Side-chain replacements in a minibinder against an archaeal ribonuclease HI family protein

The target is a ribonuclease HI family protein from Archaea.

Target sequence: MISAYSDGGSRGNPGKSAYAIVIVKDGRVVHQHAEFLGTHTNNYAEYRGLISAISKVIELGETDAEFVMDSELVIKQMRGEYKVRSPDMRALHDDAAALASLIPNVRFRNVRRSEEFIPMADSLLNAEMDRNRGARCTLFTVLC

Starting binder sequence: MDELAEKFKGRPALQVFFEILEARRRGLSPAPPELTPRERAILERILAREPPEIREEFRRLAQ

The predicted pose of the binder on its target:
Amino acid sequence: MISAYSDGGSRGNPGKSAYAIVIVKDGRVVHQHAEFLGTHTNNYAEYRGLISAISKVIELGETDAEFVMDSELVIKQMRGEYKVRSPDMRALHDDAAALASLIPNVRFRNVRRSEEFIPMADSLLNAEMDRNRGARCTLFTVLC
Amino acid sequence: MDELAEKFKGRPALQVFFEILEARRRGLSPAPPELTPRERAILERILAREPPEIREEFRRLAQ
Repeated sequence: MISAYSDGGSRGNPGKSAYAIVIVKDGRVVHQHAEFLGTHTNNYAEYRGLISAISKVIELGETDAEFVMDSELVIKQMRGEYKVRSPDMRALHDDAAALASLIPNVRFRNVRRSEEFIPMADSLLNAEMDRNRGARCTLFTVLC
Repeated sequence: MDELAEKFKGRPALQVFFEILEARRRGLSPAPPELTPRERAILERILAREPPEIREEFRRLAQ
């Protein structure tokens, strides 16, 4: 079984946003990645992180995977326990669900921010955000 | 690799399919290089909601 941790966030809502993923197999980190997203909401960033994690699991060819986040909202939406009403979030949710259906055995699990490999994902996320503070902000400040 | 992923940055599902196909073609994934019928069905559903220019760009880059 492979465990894929993801975290996403923004500084402002909307604001500068990024996600990070940490893929763990047999208690060892086998992949990590972070990506700056530009200006988006917290929920956008969380879904983008989840999609990236699902993509990597598919790429690795794993057939038994769990996806772990500290976002109870996203996990409940992926489990079908809560409806997604925003059209933009519904598109991301439906994409995540469709991609996850390519993996034979999938579980979605919510944990606290301090548990398991979420702190590592959070650290990668913050480092990615810090790299993108930028020596230059645009005169319009929309992307700062 | 990062540059190709950038082309579909606003369309994460298409980015995913592009990256999966590239990994398989390079032998970096254990899966066969061709999409399965299920993968194809999901991809076609995602492409159907995209403008024609995005569909064409995906096909050109995925060759």

Every structure and binding outcome described here is a computer prediction, not a measurement.

The first step makes two replacements in the starting binder, S29Y and E39L. Loop residue S29 hydrogen-bonds to the backbone of target E59, and E39 in helix 3 rests against target L102. Predicted binding after these replacements is much weaker. The variant has no reliable placement on the target, so neither change can be singled out. The starting design remains the template, the best design so far, on which the next step builds.

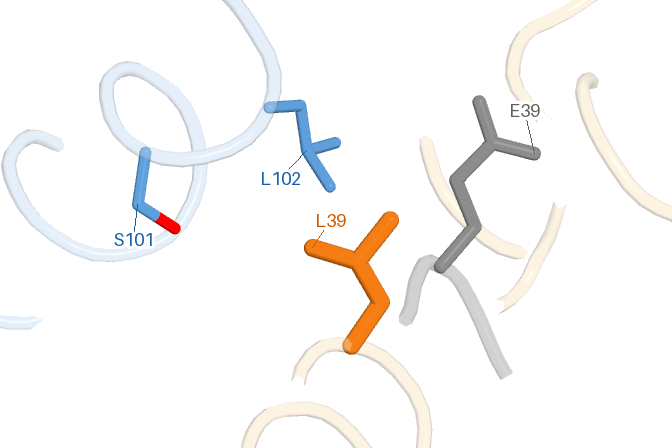
E39L near target S101 and L102, with the old side chain gray, the new one orange and the target's residues blue. In every panel, a dashed line is a polar contact in that particular model; the text goes by what most predictions agree on, which may be fewer bonds.

The second step pairs E19K with E39K. E19 in helix 2 only grazes target S55, while E39 lies against target L102. The pair is predicted to disfavor binding. K39 reaches target S101 and L102, but the binder shifts: its R38 loses a hydrogen bond to the S101 backbone, and its R38 and I42 both leave L102. The new lysine may displace more useful neighbors.

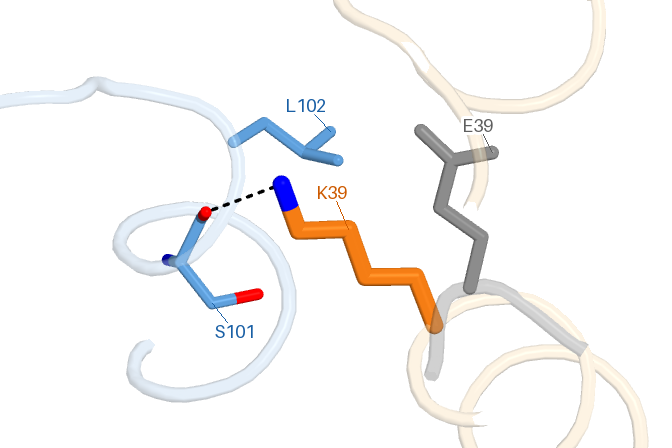
E39K near target S101 and L102, with the old binder laid onto the new pose.

Next come F17H and R38P. F17 in helix 2 contacts target L99, and R38 in helix 3 engages target S101 and L102. With both in the binder, computed affinity falls sharply, and no credible complex emerges. Proline probably disturbs the helix, and polar histidine may be a poor partner for leucine.

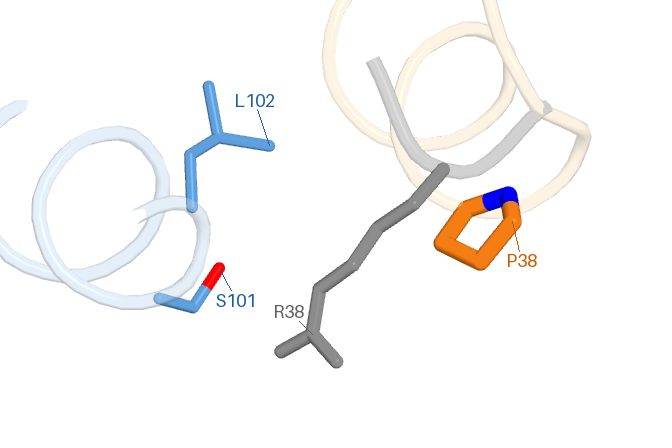
R38P beside target S101 and L102.

The fourth step combines R38F and I46K in helix 3. R38 hydrogen-bonds to target S101, and I46 brushes target D95. Against the template, this variant is predicted to be by far the weaker binder. Its placement is uncertain, but phenylalanine cannot supply arginine's side-chain hydrogen bonds, which may contribute.

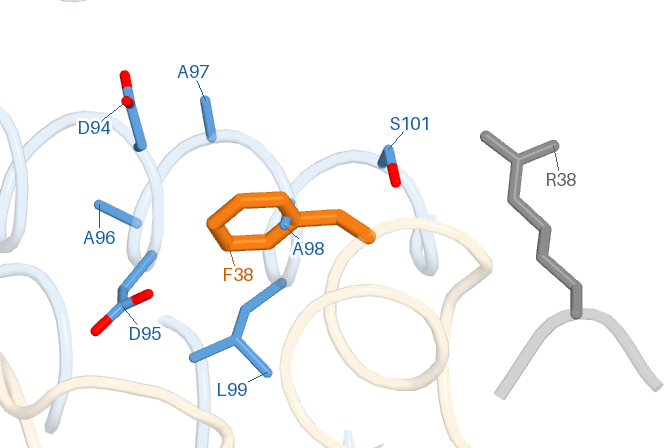
R38F laid onto the earlier pose, near target D94 through L99 and S101.

A13H and I46H put histidine at two binder positions touching target D95, firmly for A13 in helix 2 and lightly for I46. If tested, the variant is expected to come out far behind the template. No dependable binding mode is found, perhaps because the rings crowd the target helix.

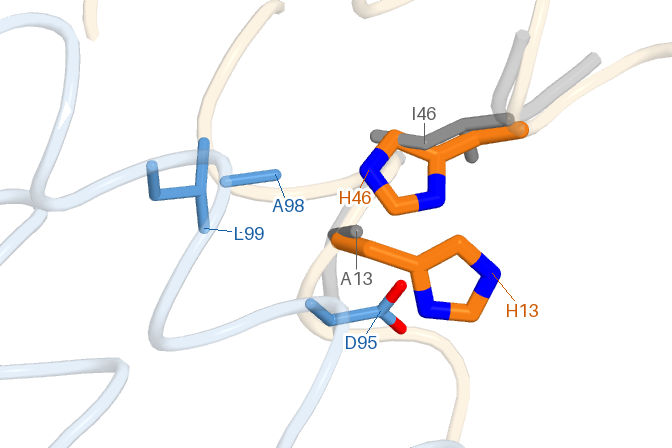
I46H and A13H laid onto the earlier pose, with target D95, A98 and L99.

The sixth step makes A13G and L61A. A13 sits against target D95, whereas L61 in helix 4 has no lasting target contact. Once these are made, the binder is predicted to grip more tightly than the template. G13 only skims target D95, and binder I46 now settles against it. Removing a methyl group may let the helices seat better, although L61A could contribute indirectly. Both replacements enter the template.

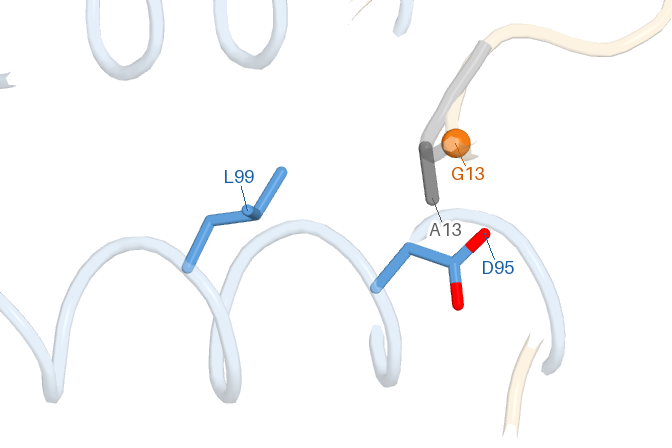
A13G beside target D95 and L99.

V16A and R38K follow. V16 in helix 2 touches target S55 and L99, while R38 hydrogen-bonds to target S101 and leans on L102. Modelled binding after this step is stronger. A16 keeps the contact with target L99, K38 bonds to the backbone of target S101 while lying along S101 and L102, and binder P12 regains a contact with target I51. The smaller residue may ease the fit of helix 2, while lysine preserves a hydrogen-bond donor. Their shares cannot be separated, and both are carried forward.

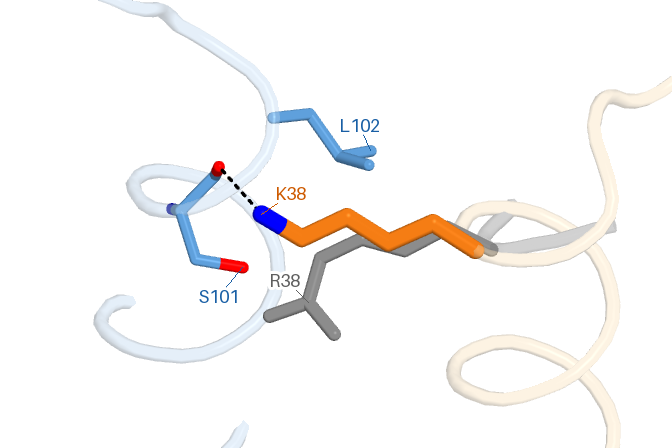
R38K beside target S101 and L102.

The eighth step makes K9Y and P30T. K9 in helix 1 forms a salt bridge with target E35 and bonds through its backbone to target R48, while loop residue P30 meets target L60 and G61. Together the replacements are predicted to disfavor binding strongly. Y9 bonds instead to the backbone of target L37, and T30 holds no stable contact. The new bond probably cannot repay the lost charge pair and loop packing.

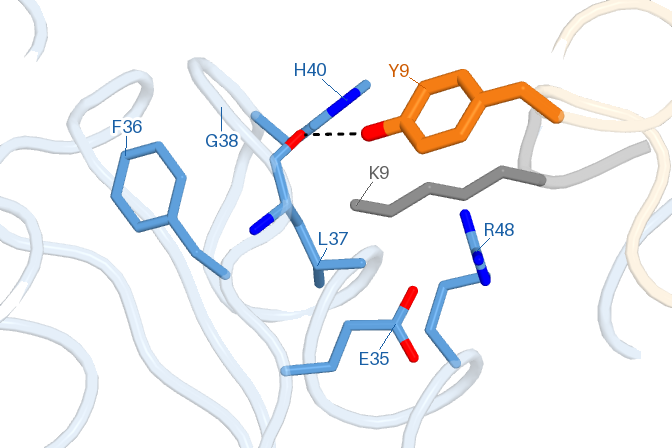
K9Y among target residues including E35, L37 and R48.

S29N, K38R and R49M alter three polar links. S29 and K38 bond to the backbones of target E59 and S101, respectively, and R49 in helix 3 forms a salt bridge with target D95. When all three go in, predicted affinity drops steeply, and the binder finds no clear position. Earlier templates dock with R38, so suspicion falls more on the other two changes.

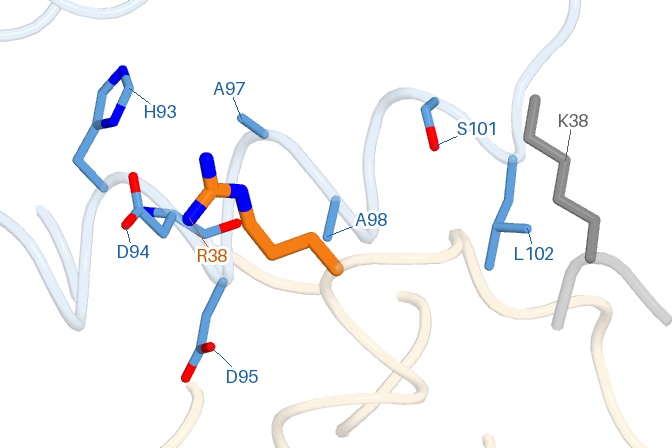
K38R laid onto the earlier pose, near target residues including A98, S101 and L102.

The tenth step changes helix 2 with E19N, I20V and R24L. I20 presses on target I58, R24 grazes it, and E19 lightly touches target S55 and E59. The variant is modelled as a much weaker binder than the template. It docks differently, with none of the new residues in sustained contact. Valine may be too short to stand in for I20, though its effect is not isolated.

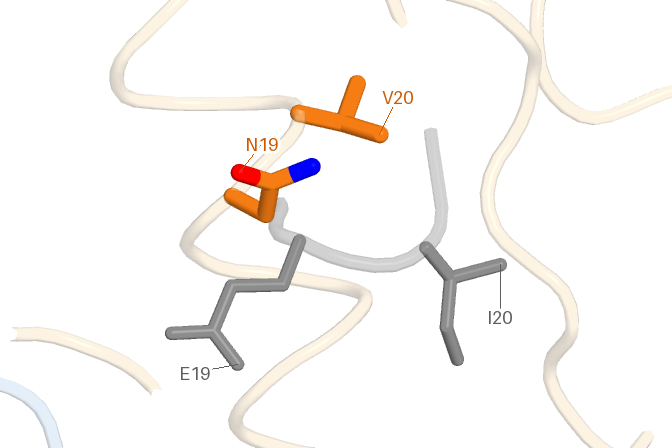
I20V and E19N, with the old binder laid onto the new pose.

I20L and R24M again replace the two binder residues beside target I58. In a test, this variant would be expected to trail the template by a wide margin. No trustworthy complex is obtained. Leucine matches isoleucine in size, so branching may matter, or the loss of the charge on R24 may be responsible.

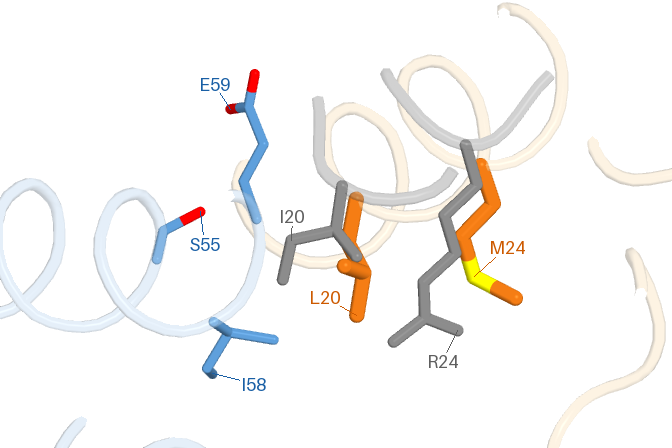
I20L and R24M near target S55, I58 and E59.

The twelfth step joins I20F, at the contact with target I58, to R49N, at the salt bridge with target D95. The resulting binder is predicted to hold the target far more loosely than the template does. Its orientation is unresolved. Asparagine cannot form the charge pair, and the aromatic ring may fit poorly.

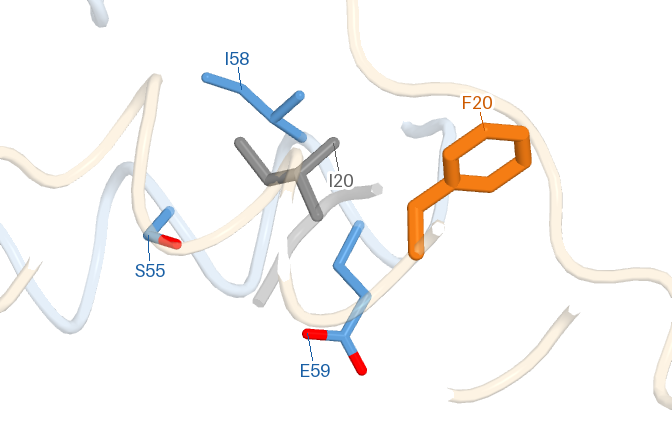
I20F laid onto the earlier pose, with target S55, I58 and E59.

P12W and A16Q enlarge two residues of helix 2. P12 nestles against target R48 and I51, and A16 against target L99. Computed binding afterward is far weaker, with no well-defined complex. This face of the helix probably lies too close to the target to take the added bulk.

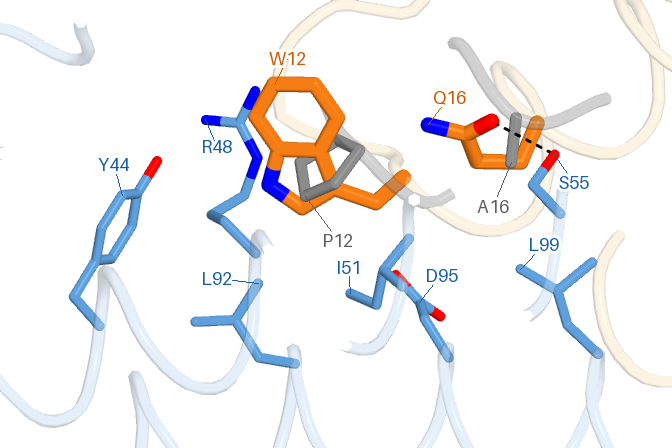
P12W and A16Q among target residues including R48, I51, S55 and L99.

The fourteenth step makes K9Y, E39M and R49Y. K9 and R49 pair with target E35 and D95, respectively, and E39 touches target L102. In the prediction, the set heavily disfavors binding. M39 retains target L102 and Y49 finds target A91 and D94, but both salt bridges disappear, and helix 2 loses contacts with target R48, I51 and L99. Fresh packing elsewhere apparently does not compensate.

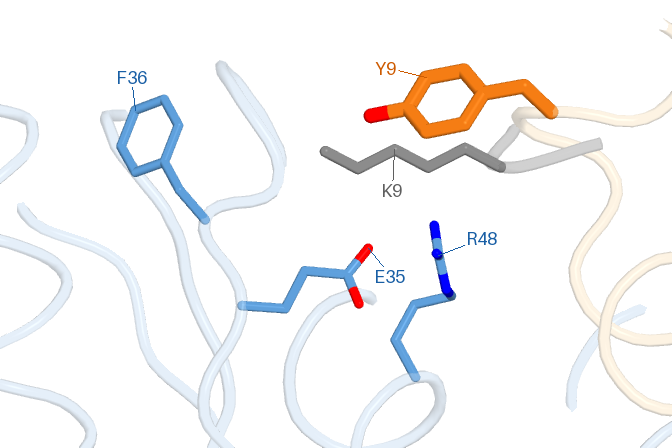
K9Y near target E35, F36 and R48.

F17M, I42V and F58M exchange three hydrophobic residues. F17 touches target L99, I42 in helix 3 covers target A98 and L102, and F58 in helix 4 makes no persistent target contact. With these in the binder, predicted affinity rises. M17 and V42 keep the same partners. Binder P12, S29 and I46 gain packing against target L92, E59 and L99, respectively, while binder K9, P30 and K38 lose some. Slimmer nonpolar side chains may let the surfaces settle together, though no single one can be credited. All three join the template.

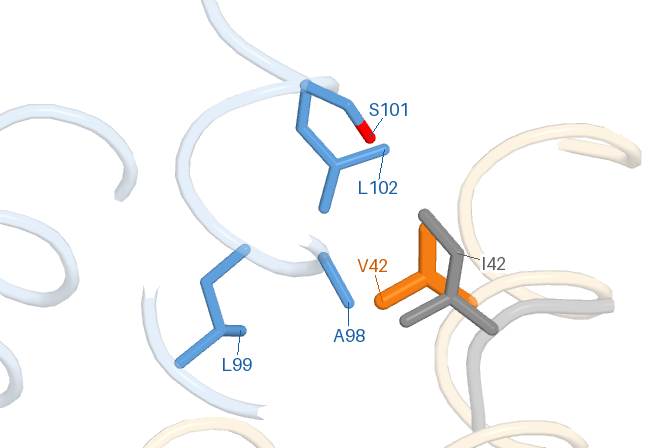
I42V beside target A98, L99, S101 and L102.

The sixteenth step makes S29R, E39V and I46R. S29 bonds to the backbone of target E59, E39 meets target L102, and I46 lies across target D95 and L99. Relative to the template, the variant is predicted to be much the weaker binder. R46 forms a salt bridge with target D95, but the binder shifts, position 29 loses its hydrogen bond, and binder P12 and A16 leave their hydrophobic partners. An added charge pair seems not to make up for that fit.

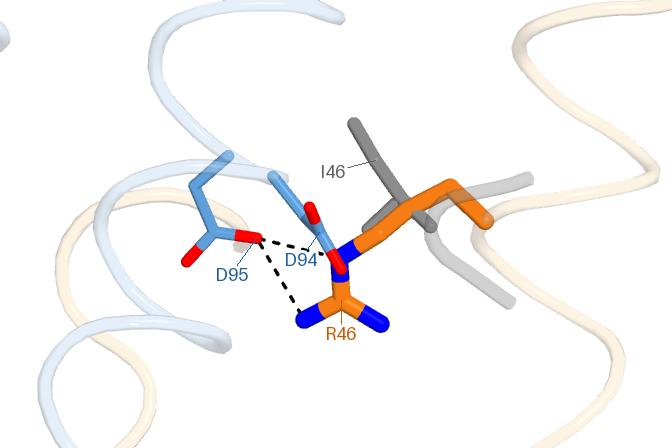
I46R near target D94 and D95, with the old binder laid onto the new pose.

Q15H, I20M and S29N come next. Q15 in helix 2 hydrogen-bonds to target R48, I20 rests on target S55 and I58, and S29 holds the backbone of target E59. If tested, the variant is expected to fall far short of the template. It has no convincing placement, so contacts cannot explain the result, though both hydrogen bonds may depend on exact side-chain reach.

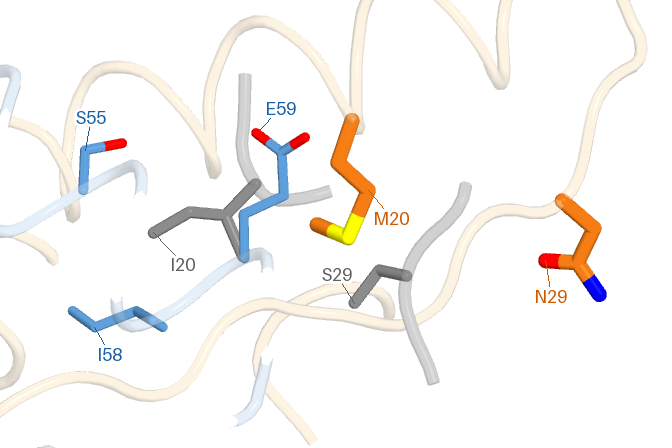
I20M and S29N laid onto the earlier pose, with target S55, I58 and E59.

The eighteenth step introduces G13K and V42D. The G13 backbone hydrogen-bonds to target D95, and V42 sits on target A98 and L102. With these made, the modelled grip is far looser than the template's, and no settled complex results. Lysine may lack room, and burying aspartate against nonpolar side chains is probably costly.

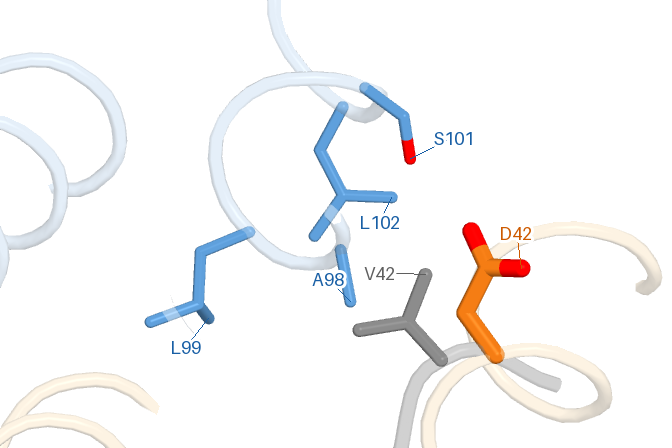
V42D laid onto the earlier pose, with target A98, L99, S101 and L102.

R24K and E39D each preserve a charge. R24 just reaches target I58, and E39 lies against target L102. Predicted binding after the pair is much weaker, and the binder cannot be placed reliably. Aspartate may be too short to pack as glutamate does, but the known contacts do not explain so large a loss.

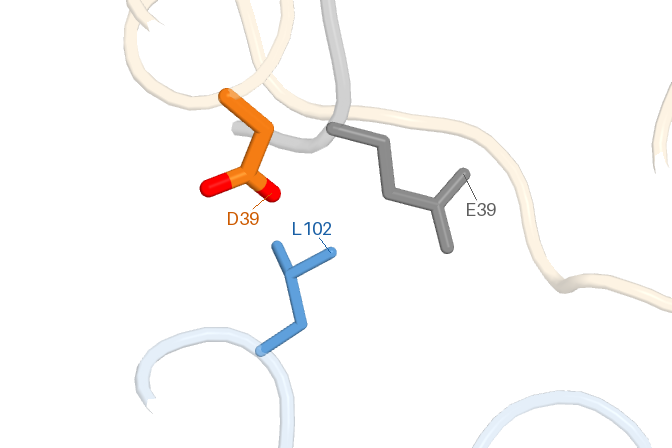
E39D laid onto the earlier pose, beside target L102.

The best design is the template from the fifteenth step, carrying A13G, V16A, F17M, R38K, I42V, F58M and L61A. It is predicted to bind far better than the starting design, and its interface is modelled with confidence.

Final binder sequence: MDELAEKFKGRPGLQAMFEILEARRRGLSPAPPELTPKERAVLERILAREPPEIREEMRRAAQ

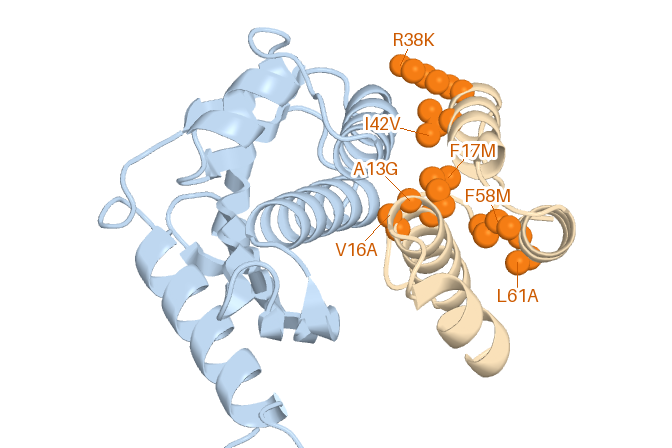
The final complex, with the target pale blue, the binder pale orange and the side chains that differ from the start as orange spheres.

The predictions favor a binder that lays helices 2 and 3 closely against the target's helical surface, although every step combines replacements and so each preference is an inference. On helix 2, they favor compact residues: P12 against target R48, I51 and L92, G13 at target D95, and A16 at target S55 and L99, the latter two close enough to hydrogen-bond through their backbones. Moderately sized nonpolar side chains surround them, with M17 and I46 on target L99, I20 on target I58, and V42 on target A98 and L102.

The favored polar links run from binder Q15 to target R48, from S29 and K38 to the backbones of target E59 and S101, and from positively charged R49 to target D95. Binder P30 and E39 add packing against target L60 and L102. The predictions argue against bulk at binder positions 12, 13 and 16, charge at 42 or 46, proline or an aromatic ring at 38, and loss of the R49 salt bridge. They also favor leaving I20, S29 and E39 alone, since every variant that alters one of them, even conservatively, is predicted to bind less well.